Antibody Fv against a yeast thioredoxin-domain protein: working through the swaps one variant at a time

The target is a thioredoxin domain-containing protein from Saccharomycetales, possibly shown here as a single domain.

Target sequence: MSRVLLRPFLRSQASALQNPGSQQIRLNSSLIKEVTSLKQFKEEIATPKLSVVDFYATWCGPCKAIAPVLENFSNSYKDSTNFLKVDVDQNEEVAMEYGVSAMPTFVLFKNGEGIGKIVGANAQGLKKAIEEYK

Starting Fv, heavy and light variable domains: VH: EVQLVESGGGLVQPDGSLRLSCAVSGYTIENSGPLNWIRQTPGKGLEWVASVSGGRYIRYNPSVKGRITISRDGSKNTFYLQMNSLRAEDTAVYYCAKPDPSSVSEPLDVWGQGTLVTVSS VL: DIQLTQSPSSLSASVGDRVTITCRASKSIFNFNINYLNWYQQKPGRAPKLLIYAASNLQSGVPSRFSGSGSGTDFTLTISSLQPEDFATYYCQQDLSQPWTFGQGTKVEIK

The predicted pose of the binder on its target:
């Protein structure tokens, strides 16, 4: 049985000069974990706790626009909900497995089972779904 | 009303190339949900070939990956399917088709008329 | 890939008959509280036409004699009273995971 490895550091903020007020706020609050493989993805969603997965692309304007809202949700729901993100260009296998066709797409999981899917930058719809399933 | 019109089919020799077009009217391809290429042969029936969303996010059936690419021209509101190294098994009617862009599933409710590609006879 | 197998491959029936066509998926296509199964009708020389989506929802403009049922791996398209214009080939299709896949088709002939 493997022990969980220690986490040596939190995400660093390299762009503090560009937006220092925003960087200060986000340094204490980001709980969104980047997923970089199908194996990691399956491990992260296997929990009984609700997982919210943001399928995004770095060139996607609506993805960028909703990102601050998602950061706020990650803090507001941190006790009930895991927040993950997946870059579809780096993780084609994961995106295809779940039929992701538009960005952003949010997919909700419990116990490894998909329970909801929200297409587009629909912050209200995402909030309602989190409240329903948390 | 959304319409899709395929063109560019025809007779081509084995190992040749052909470019198909899907002209779109009734919406702008930068604001679109997925557009799909579906092909149909008597032997294999209907087969999904590729999809593009927002004009930029592209996925291919593994069976055609490496030989088929999608491109677009926003000024003509048109998607292209470039097919290379063509084989007899690529002989088919090629359709473009799309779902409602806001759907959580992707039922294909709008189809073009199809364009026939024949590889050698 | 998720394979879809239709049964029967073809059938002949009389006007007014109840017709059923089955589609079996190689693994469950129920996910996200949806059955990801669509049905299409195709007449010779024409593009497929969507009839049923998400297993049981009737597409706008499709006659109510068409219905869909089933869940998980086993699905059925029913035509409650076959009409002469229903001569066609019917396909099921899954849209849960890519590649999207289609059944091999069921040809319905009118006696």
């Amino acid at each position: 049985m493997s022990r969980v490895l220690l986490r040596p550091f939190l995400r660093s903020q390299a762009s503090a000069l560009q937006n220092p007020g925003s960087q200060q706020i986000r340094l204490n609050s980001s709980l969104i974990k980047e997923v970089t493989s199908l194996k990691q993805f399956k491990e992260e969603i296997a929990t009984p706790k609700l997982s919210v997965v943001d399928f995004y692309a770095t060139w996607c304007g609506p993805c960028k626009a909703i990102a601050p809202v998602l950061e706020n949700f990650s803090n507001s729901y941190k006790d009930s909900t895991n927040f993950l993100k997946v870059d579809v260009d780096q993780n084609e296998e994961v995106a295809m497995e779940y039929g992701v066709s538009a960005m952003p797409t949010f997919v909700l999981f419990k116990n490894g089972e998909g329970i909801g899917k929200i297409v587009g930058a629909n912050a209200q719809g995402l909030k309602k779904a989190i409240e329903e399933y948390k | 009303e959304v319409q899709l019109v395929e063109s560019g089919g025809g007779l081509v020799q084995p190992d040749g190339s052909l470019r198909l077009s899907c002209a779109v009217s009734g919406y702008t391809i930068e604001n679109s949900g997925p557009l799909n290429w579906i092909r149909q042969t008597p032997g294999k029936g209907l087969e999904w070939v590729a999809s593009v969303s927002g004009g930029r996010y592209i996925r291919y059936n593994p069976s055609v990956k490496g030989r088929i690419t999608i491109s677009r021209d926003g000024s003509k509101n048109t998607f292209y399917l470039q097919m290379n190294s063509l084989r007899a098994e690529d002989t088919a009617v090629y359709y473009c088709a799309k779902p409602d862009p806001s759907s959580v599933s992707e039922p294909l409710d709008v189809w073009g008329q199809g364009t026939l590609v024949t590889v050698s006879s | 890939d998720i394979q879809l197998t239709q049964s029967p491959s073809s059938l002949s029936a009389s006007v007014g008959d109840r017709v059923t066509i089955t589609c079996r998926a190689s693994k469950s296509i129920f996910n996200f509280n949806i059955n990801y199964l669509n049905w299409y009708q195709q007449k010779p020389g024409r593009a497929p036409k969507l009839l049923i989506y998400a297993a049981s929802n009737l597409q706008s403009g499709v006659p109510s004699r068409f219905s869909g049922s089933g869940s998980g791996t086993d699905f059925t398209l029913t035509i409650s009273s076959l009409q002469p214009e229903d001569f066609a080939t019917y396909y099921c299709q899954q849209d849960l995971s890519q590649p999207w896949t289609f059944g091999q088709g069921t040809k319905v002939e009118i006696k």

Every gain, loss and tie described below is a computed estimate, as are the structures; nothing was measured. Residues are numbered sequentially along each chain, not by an antibody scheme.

The first variant had one swap, heavy R56S, in the second heavy-chain loop (CDR-H2). R56 lay against the target's W59. The variant was expected to be a stronger binder than the starting design, so S56 was kept and this became the parent. The new serine only grazed W59, while its neighbour, heavy Y57, picked up contact with the target's V100. Perhaps the smaller, uncharged side chain let Y57 sit better, though that is an inference.

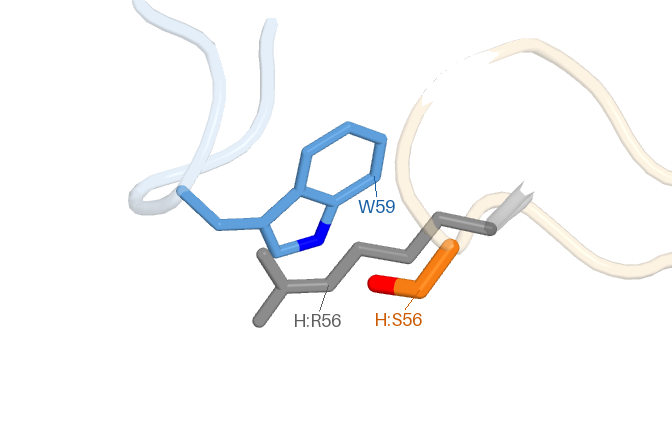
Heavy R56S, with the old side chain in gray, the new one in orange and the target's W59 in blue. Throughout, dashed lines are the polar contacts of just the one model drawn; only those that persist from model to model count as bonds in the text.

The next variant combined heavy I58N (CDR-H2), light F32N (first light-chain loop, CDR-L1) and light Q98D (CDR-L3). In the parent, I58 had no lasting contact with the target. F32 lay against V107, G114, I115, G116 and K117, with a backbone-to-backbone hydrogen bond to G114. Q98 touched M96 and G99, shared a backbone-to-backbone hydrogen bond with M96, and also hydrogen-bonded to S101. This variant was expected to be a far weaker binder, and the parent stayed. The model gave no trustworthy placement for the new residues. Swapping an aromatic ring for a small polar side chain at light 32 probably hurt, but the three swaps can't be separated.

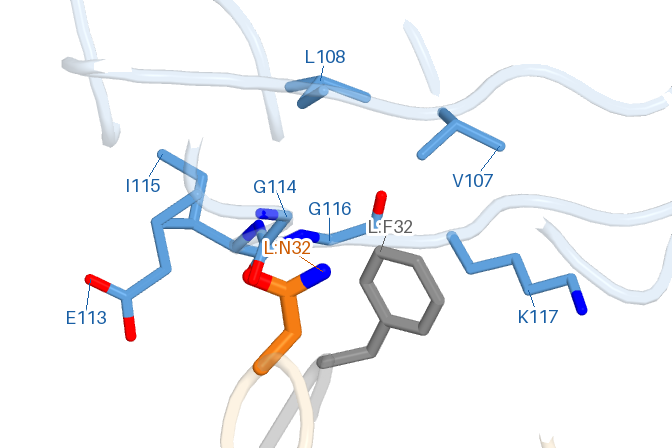
Light F32N, laid onto the earlier design's pose, with the target's V107, L108, E113, G114, I115, G116 and K117.

Three swaps in CDR-H2 came next: heavy S53D, S56R and Y57W. The S53 side chain hydrogen-bonded to the backbone of S101, and S56 just grazed W59. Y57 did much more, touching W59, V88, V100, S101 and M103 and hydrogen-bonding to the backbone of V100. The variant was expected to be a far weaker binder, so all three were dropped. No reliable contacts could be read for the new side chains. One possible reason is the bulk and charge added together in a small patch, but no single swap can be blamed.

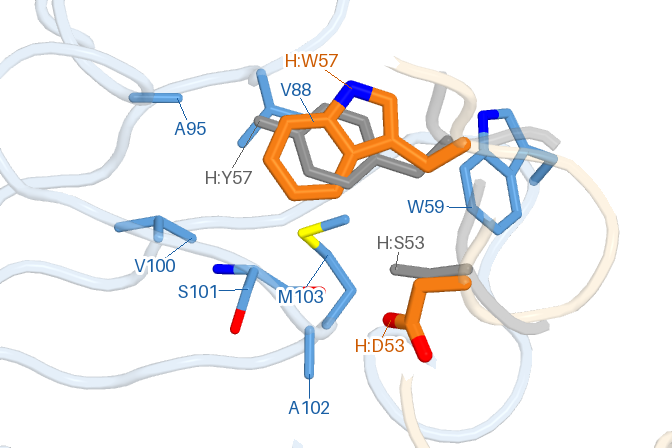
Heavy Y57W and S53D, with the target's W59, V88, A95, V100, S101, A102 and M103.

The following variant changed only the light chain: N31Q and F32Y in CDR-L1, and Q98L in CDR-L3. N31 made slight contact with G114, while F32 and Q98 had the contacts described earlier. Here too the variant was expected to be a far weaker binder, and the parent was unchanged. The new side chains had no dependable position. Leucine can't hydrogen-bond through its side chain as glutamine can, which may have mattered at 98, but the swaps were made together.

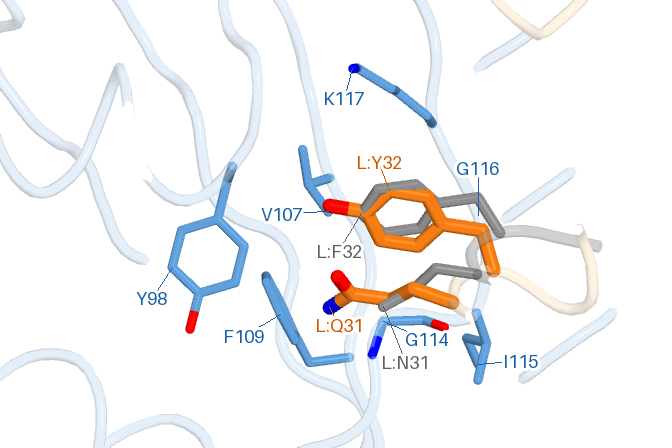
Light F32Y and N31Q, with the target's Y98, V107, F109, G114, I115, G116 and K117.

Light F32Y was then tried alone. Tyrosine is phenylalanine plus a hydroxyl, so this asks whether the stretch around V107 and G114 to K117 tolerates that one polar group. The prediction said no: the variant was expected to be a far weaker binder, and F32 stayed. The model couldn't settle the tyrosine's placement, so the reason is unclear, but the extra polar group probably fits poorly where plain phenylalanine did well.

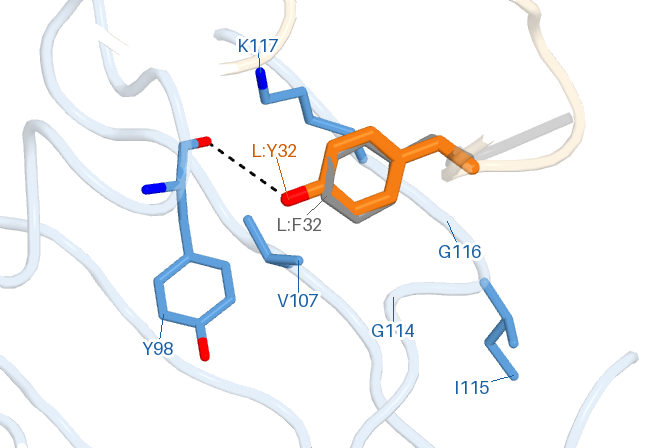
Light F32Y, with the target's Y98, V107, G114, I115, G116 and K117.

Another triple followed: heavy R59L (CDR-H2), light F32S and light Y36W (both CDR-L1). R59 touched S101 and hydrogen-bonded to it, F32 had its usual contacts, and Y36 had no lasting contact with the target. The variant was expected to be a far weaker binder and wasn't carried forward. Where the new residues would sit was uncertain. Serine offers far less nonpolar surface than phenylalanine, a likely part of the problem, but the other two swaps may have contributed.

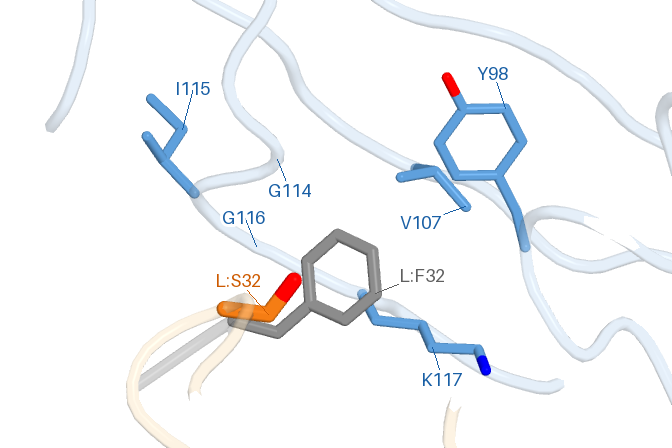
Light F32S, laid onto the earlier design's pose, with the target's Y98, V107, G114, I115, G116 and K117.

Heavy P34L, in CDR-H1, was a single swap. P34 only brushed S101, so there seemed little to lose. Even so, the variant was expected to be a far weaker binder, and P34 remained. The leucine had no reliable modelled position, and the parent's slight contact doesn't explain so large a drop. Leucine is more flexible than proline, so a change in the loop's shape is one guess.

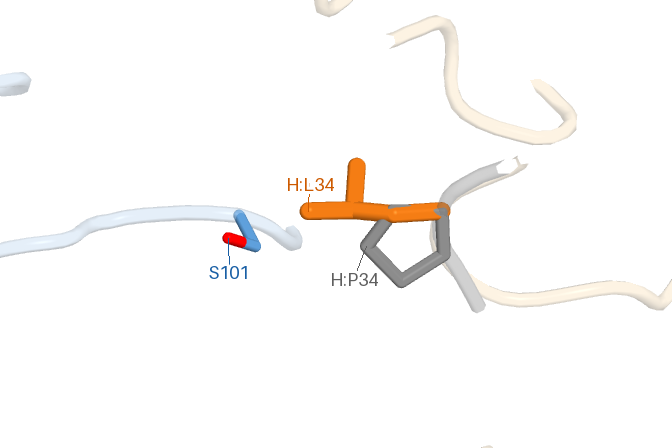
Heavy P34L, laid onto the earlier design's pose, with the target's S101.

The next variant returned to CDR-H2 with heavy S53Y, S56R and Y57W. Two of these had appeared together before; the new one put a large aromatic at 53, where S53 hydrogen-bonded to the backbone of S101. The variant was expected to be a far weaker binder, and the parent held. None of the three new side chains could be placed with confidence. Crowding from two large aromatics and an arginine is plausible, but unproven.

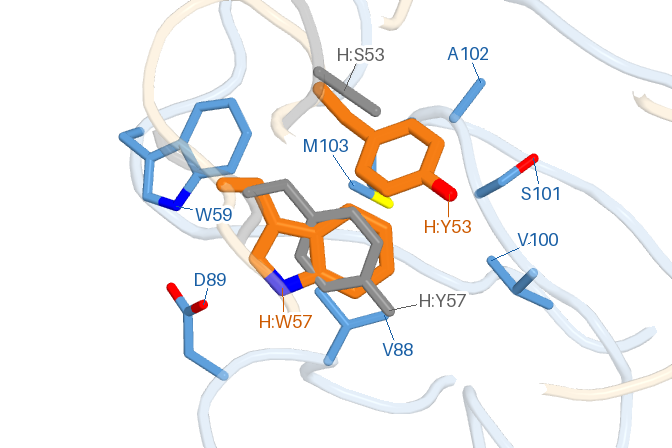
Heavy Y57W and S53Y, with the target's W59, V88, D89, V100, S101, A102 and M103.

Then came heavy S53Q, heavy S56Y and light Y36M. As before, S53 bonded to the backbone of S101, S56 grazed W59, and Y36 had no lasting contact. This variant was expected to be a stronger binder, and all three swaps went into the new parent. The modelled pose shifted. Q53 now touched W59 and M103 and its side chain hydrogen-bonded to the backbone of M103, Y56 lay against W59, and M36 made slight contact with K117. Elsewhere, heavy P34 reached A102, heavy S103 formed a backbone-to-backbone hydrogen bond with V119, and light N33 met I115. Heavy W48 lost M96, and Y57 lost V88 and V100. An aromatic ring beside W59 is a sensible match, but the credit belongs to the three swaps jointly.

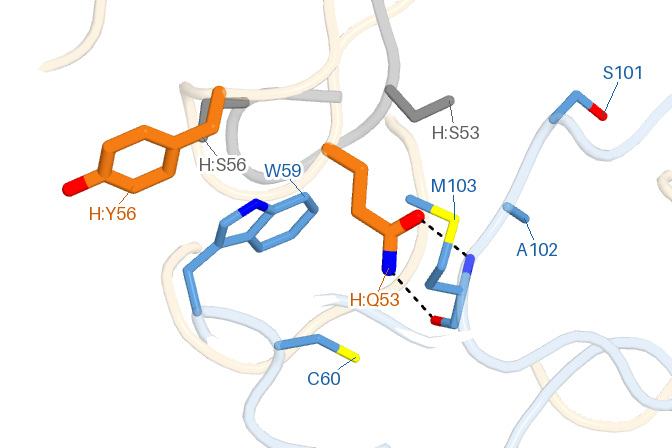
Heavy S53Q and S56Y, with the target's W59, C60, S101, A102 and M103.

Light W100T, in CDR-L3, was tested on the new parent, where W100 lay against S101. The variant was expected to be a far weaker binder, so the tryptophan stayed. The threonine's position was unreliable. It is much smaller and has no ring, so lost contact surface is the likely cause.

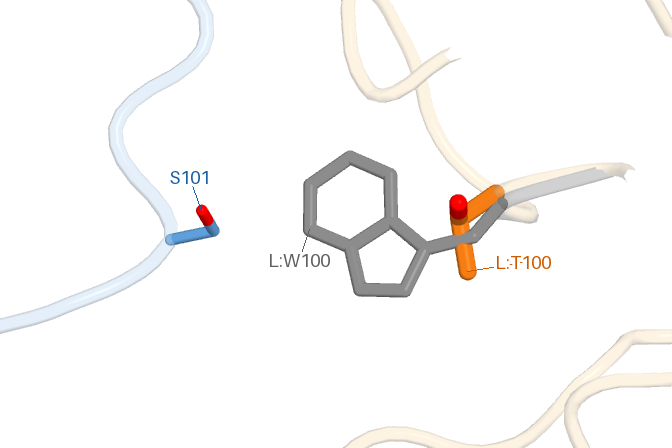
Light W100T, laid onto the earlier design's pose, with the target's S101.

Heavy Q53E changed a neutral amide to a negatively charged acid of nearly the same size. Q53 touched W59 and M103 and bonded to the backbone of M103. The variant was expected to be a far weaker binder, and Q53 was retained. The pose shifted again: E53 touched only A102, and the P34, S103 and light N33 contacts gained with the parent disappeared. Y57 regained V88 and V100, and heavy K65 formed a salt bridge with E92, yet the prediction still fell. With size nearly constant, the negative charge is the natural suspect.

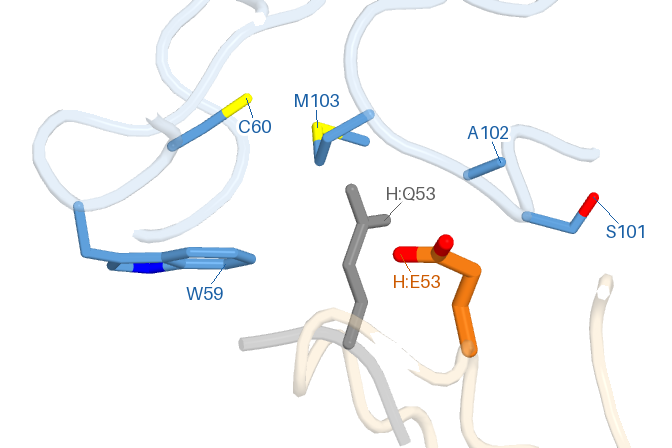
Heavy Q53E, with the target's W59, C60, S101, A102 and M103.

Heavy R59H came next, where R59 touched S101 and hydrogen-bonded to its backbone. The variant was expected to bind about as well as the parent, which was kept. H59 had no lasting contact with the target, and the S103 bond to V119 was lost too. Apparently those contacts counted for little in the prediction.

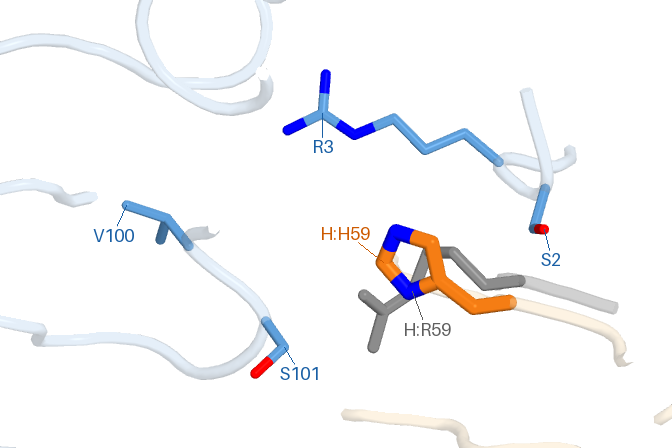
Heavy R59H, with the target's S2, R3, V100 and S101.

A further triple joined heavy R59K to light F32S and light I34Y. R59 had the S101 contacts just described, F32 touched V107, G114, G116 and K117, and I34 only grazed K117. The variant was expected to be a far weaker binder, leaving the parent in place. The new side chains had no trustworthy placement. Losing the ring at light 32 is again a likely contributor, though not an isolated one.

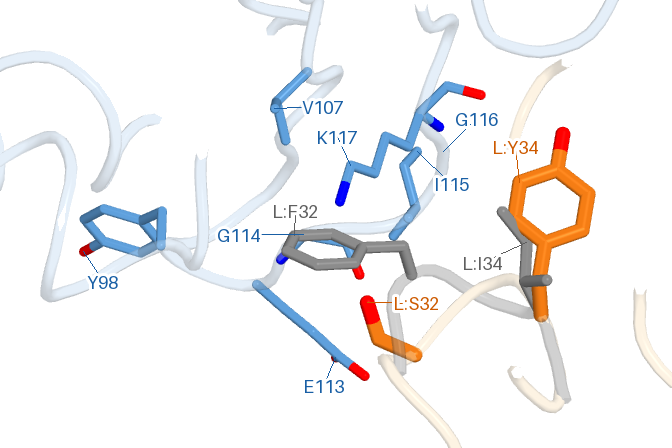
Light F32S and I34Y, laid onto the earlier design's pose, with the target's Y98, V107, E113, G114, I115, G116 and K117.

Light F32L was a gentler test: still nonpolar, but not aromatic. The variant was expected to be a weaker binder, though not drastically so, and F32 stayed. L32 touched the same four residues and even gained a backbone-to-backbone hydrogen bond with G116, so the contact list doesn't explain the drop. The missing aromatic ring may.

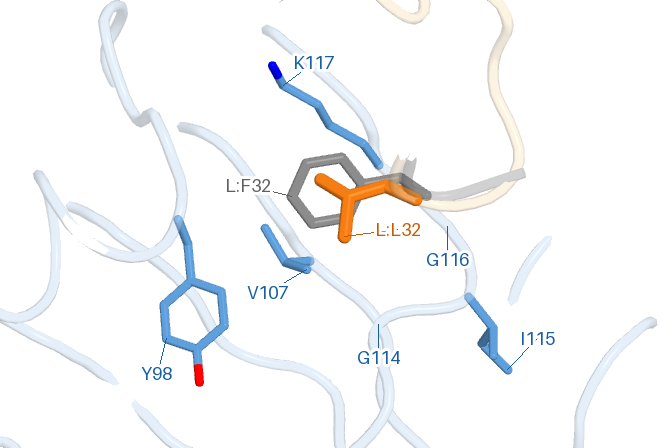
Light F32L, with the target's Y98, V107, G114, I115, G116 and K117.

Heavy V104T, in CDR-H3, replaced a side chain that only grazed K117 and V119. The variant was expected to be neither stronger nor weaker to any meaningful degree, and V104 was kept. T104 grazed the same two residues. The two side chains are similar in size, which fits a neutral result.

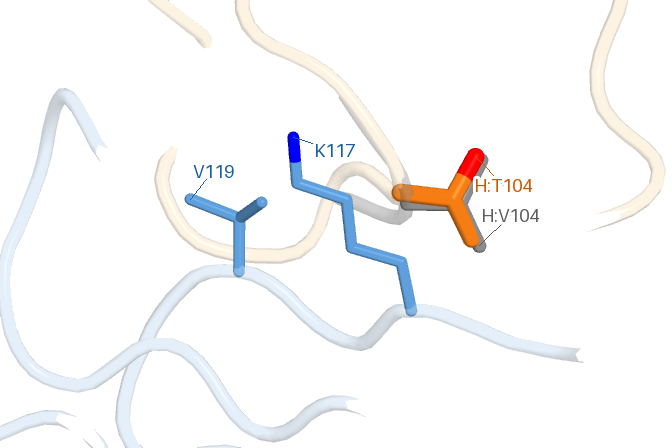
Heavy V104T, with the target's K117 and V119.

That ended the run. The best design overall was the parent carrying heavy S53Q, heavy R56Y (reached by way of serine) and light Y36M. It was expected to be a far stronger binder than the starting Fv, with moderate confidence in the modelled interface.

Final design: VH: EVQLVESGGGLVQPDGSLRLSCAVSGYTIENSGPLNWIRQTPGKGLEWVASVQGGYYIRYNPSVKGRITISRDGSKNTFYLQMNSLRAEDTAVYYCAKPDPSSVSEPLDVWGQGTLVTVSS VL: DIQLTQSPSSLSASVGDRVTITCRASKSIFNFNINMLNWYQQKPGRAPKLLIYAASNLQSGVPSRFSGSGSGTDFTLTISSLQPEDFATYYCQQDLSQPWTFGQGTKVEIK

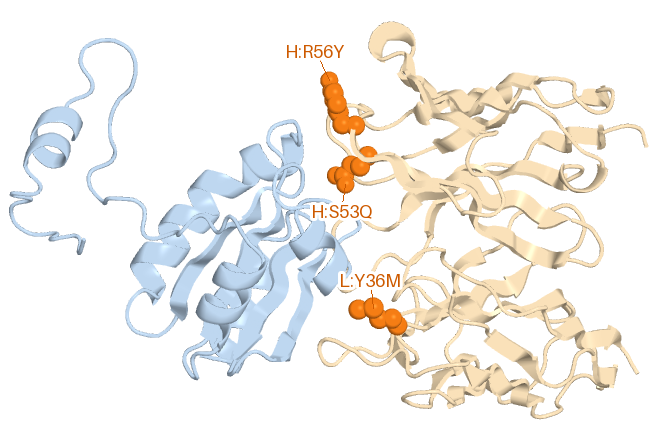
The whole final complex, with the target in pale blue, the binder in pale orange, and the side chains that differ from the start as orange spheres.

What do the predictions favor for this target? On the light chain, keep phenylalanine at 32, against V107, G114, G116 and K117. Tyrosine and leucine each did worse alone, and asparagine and serine failed in combinations. Keep the large aromatic W100 beside S101. On the heavy chain, a neutral, polar glutamine at 53 suits W59 and M103; avoid glutamate there, and be wary of aspartate, which failed only in company. At 56, serine improved on arginine, and tyrosine against W59 belonged to the best design, though its own share is unknown. Y57 spans W59, S101 and M103 and is worth keeping, but tryptophan there was never tested alone. Keep P34, even though its contacts don't explain why. Heavy 59 and 104 look more forgiving: histidine and threonine, respectively, were neutral. Heavy S103 and E106 and light N33 also touch the target in the final model, but no variant changed them, so their importance remains open.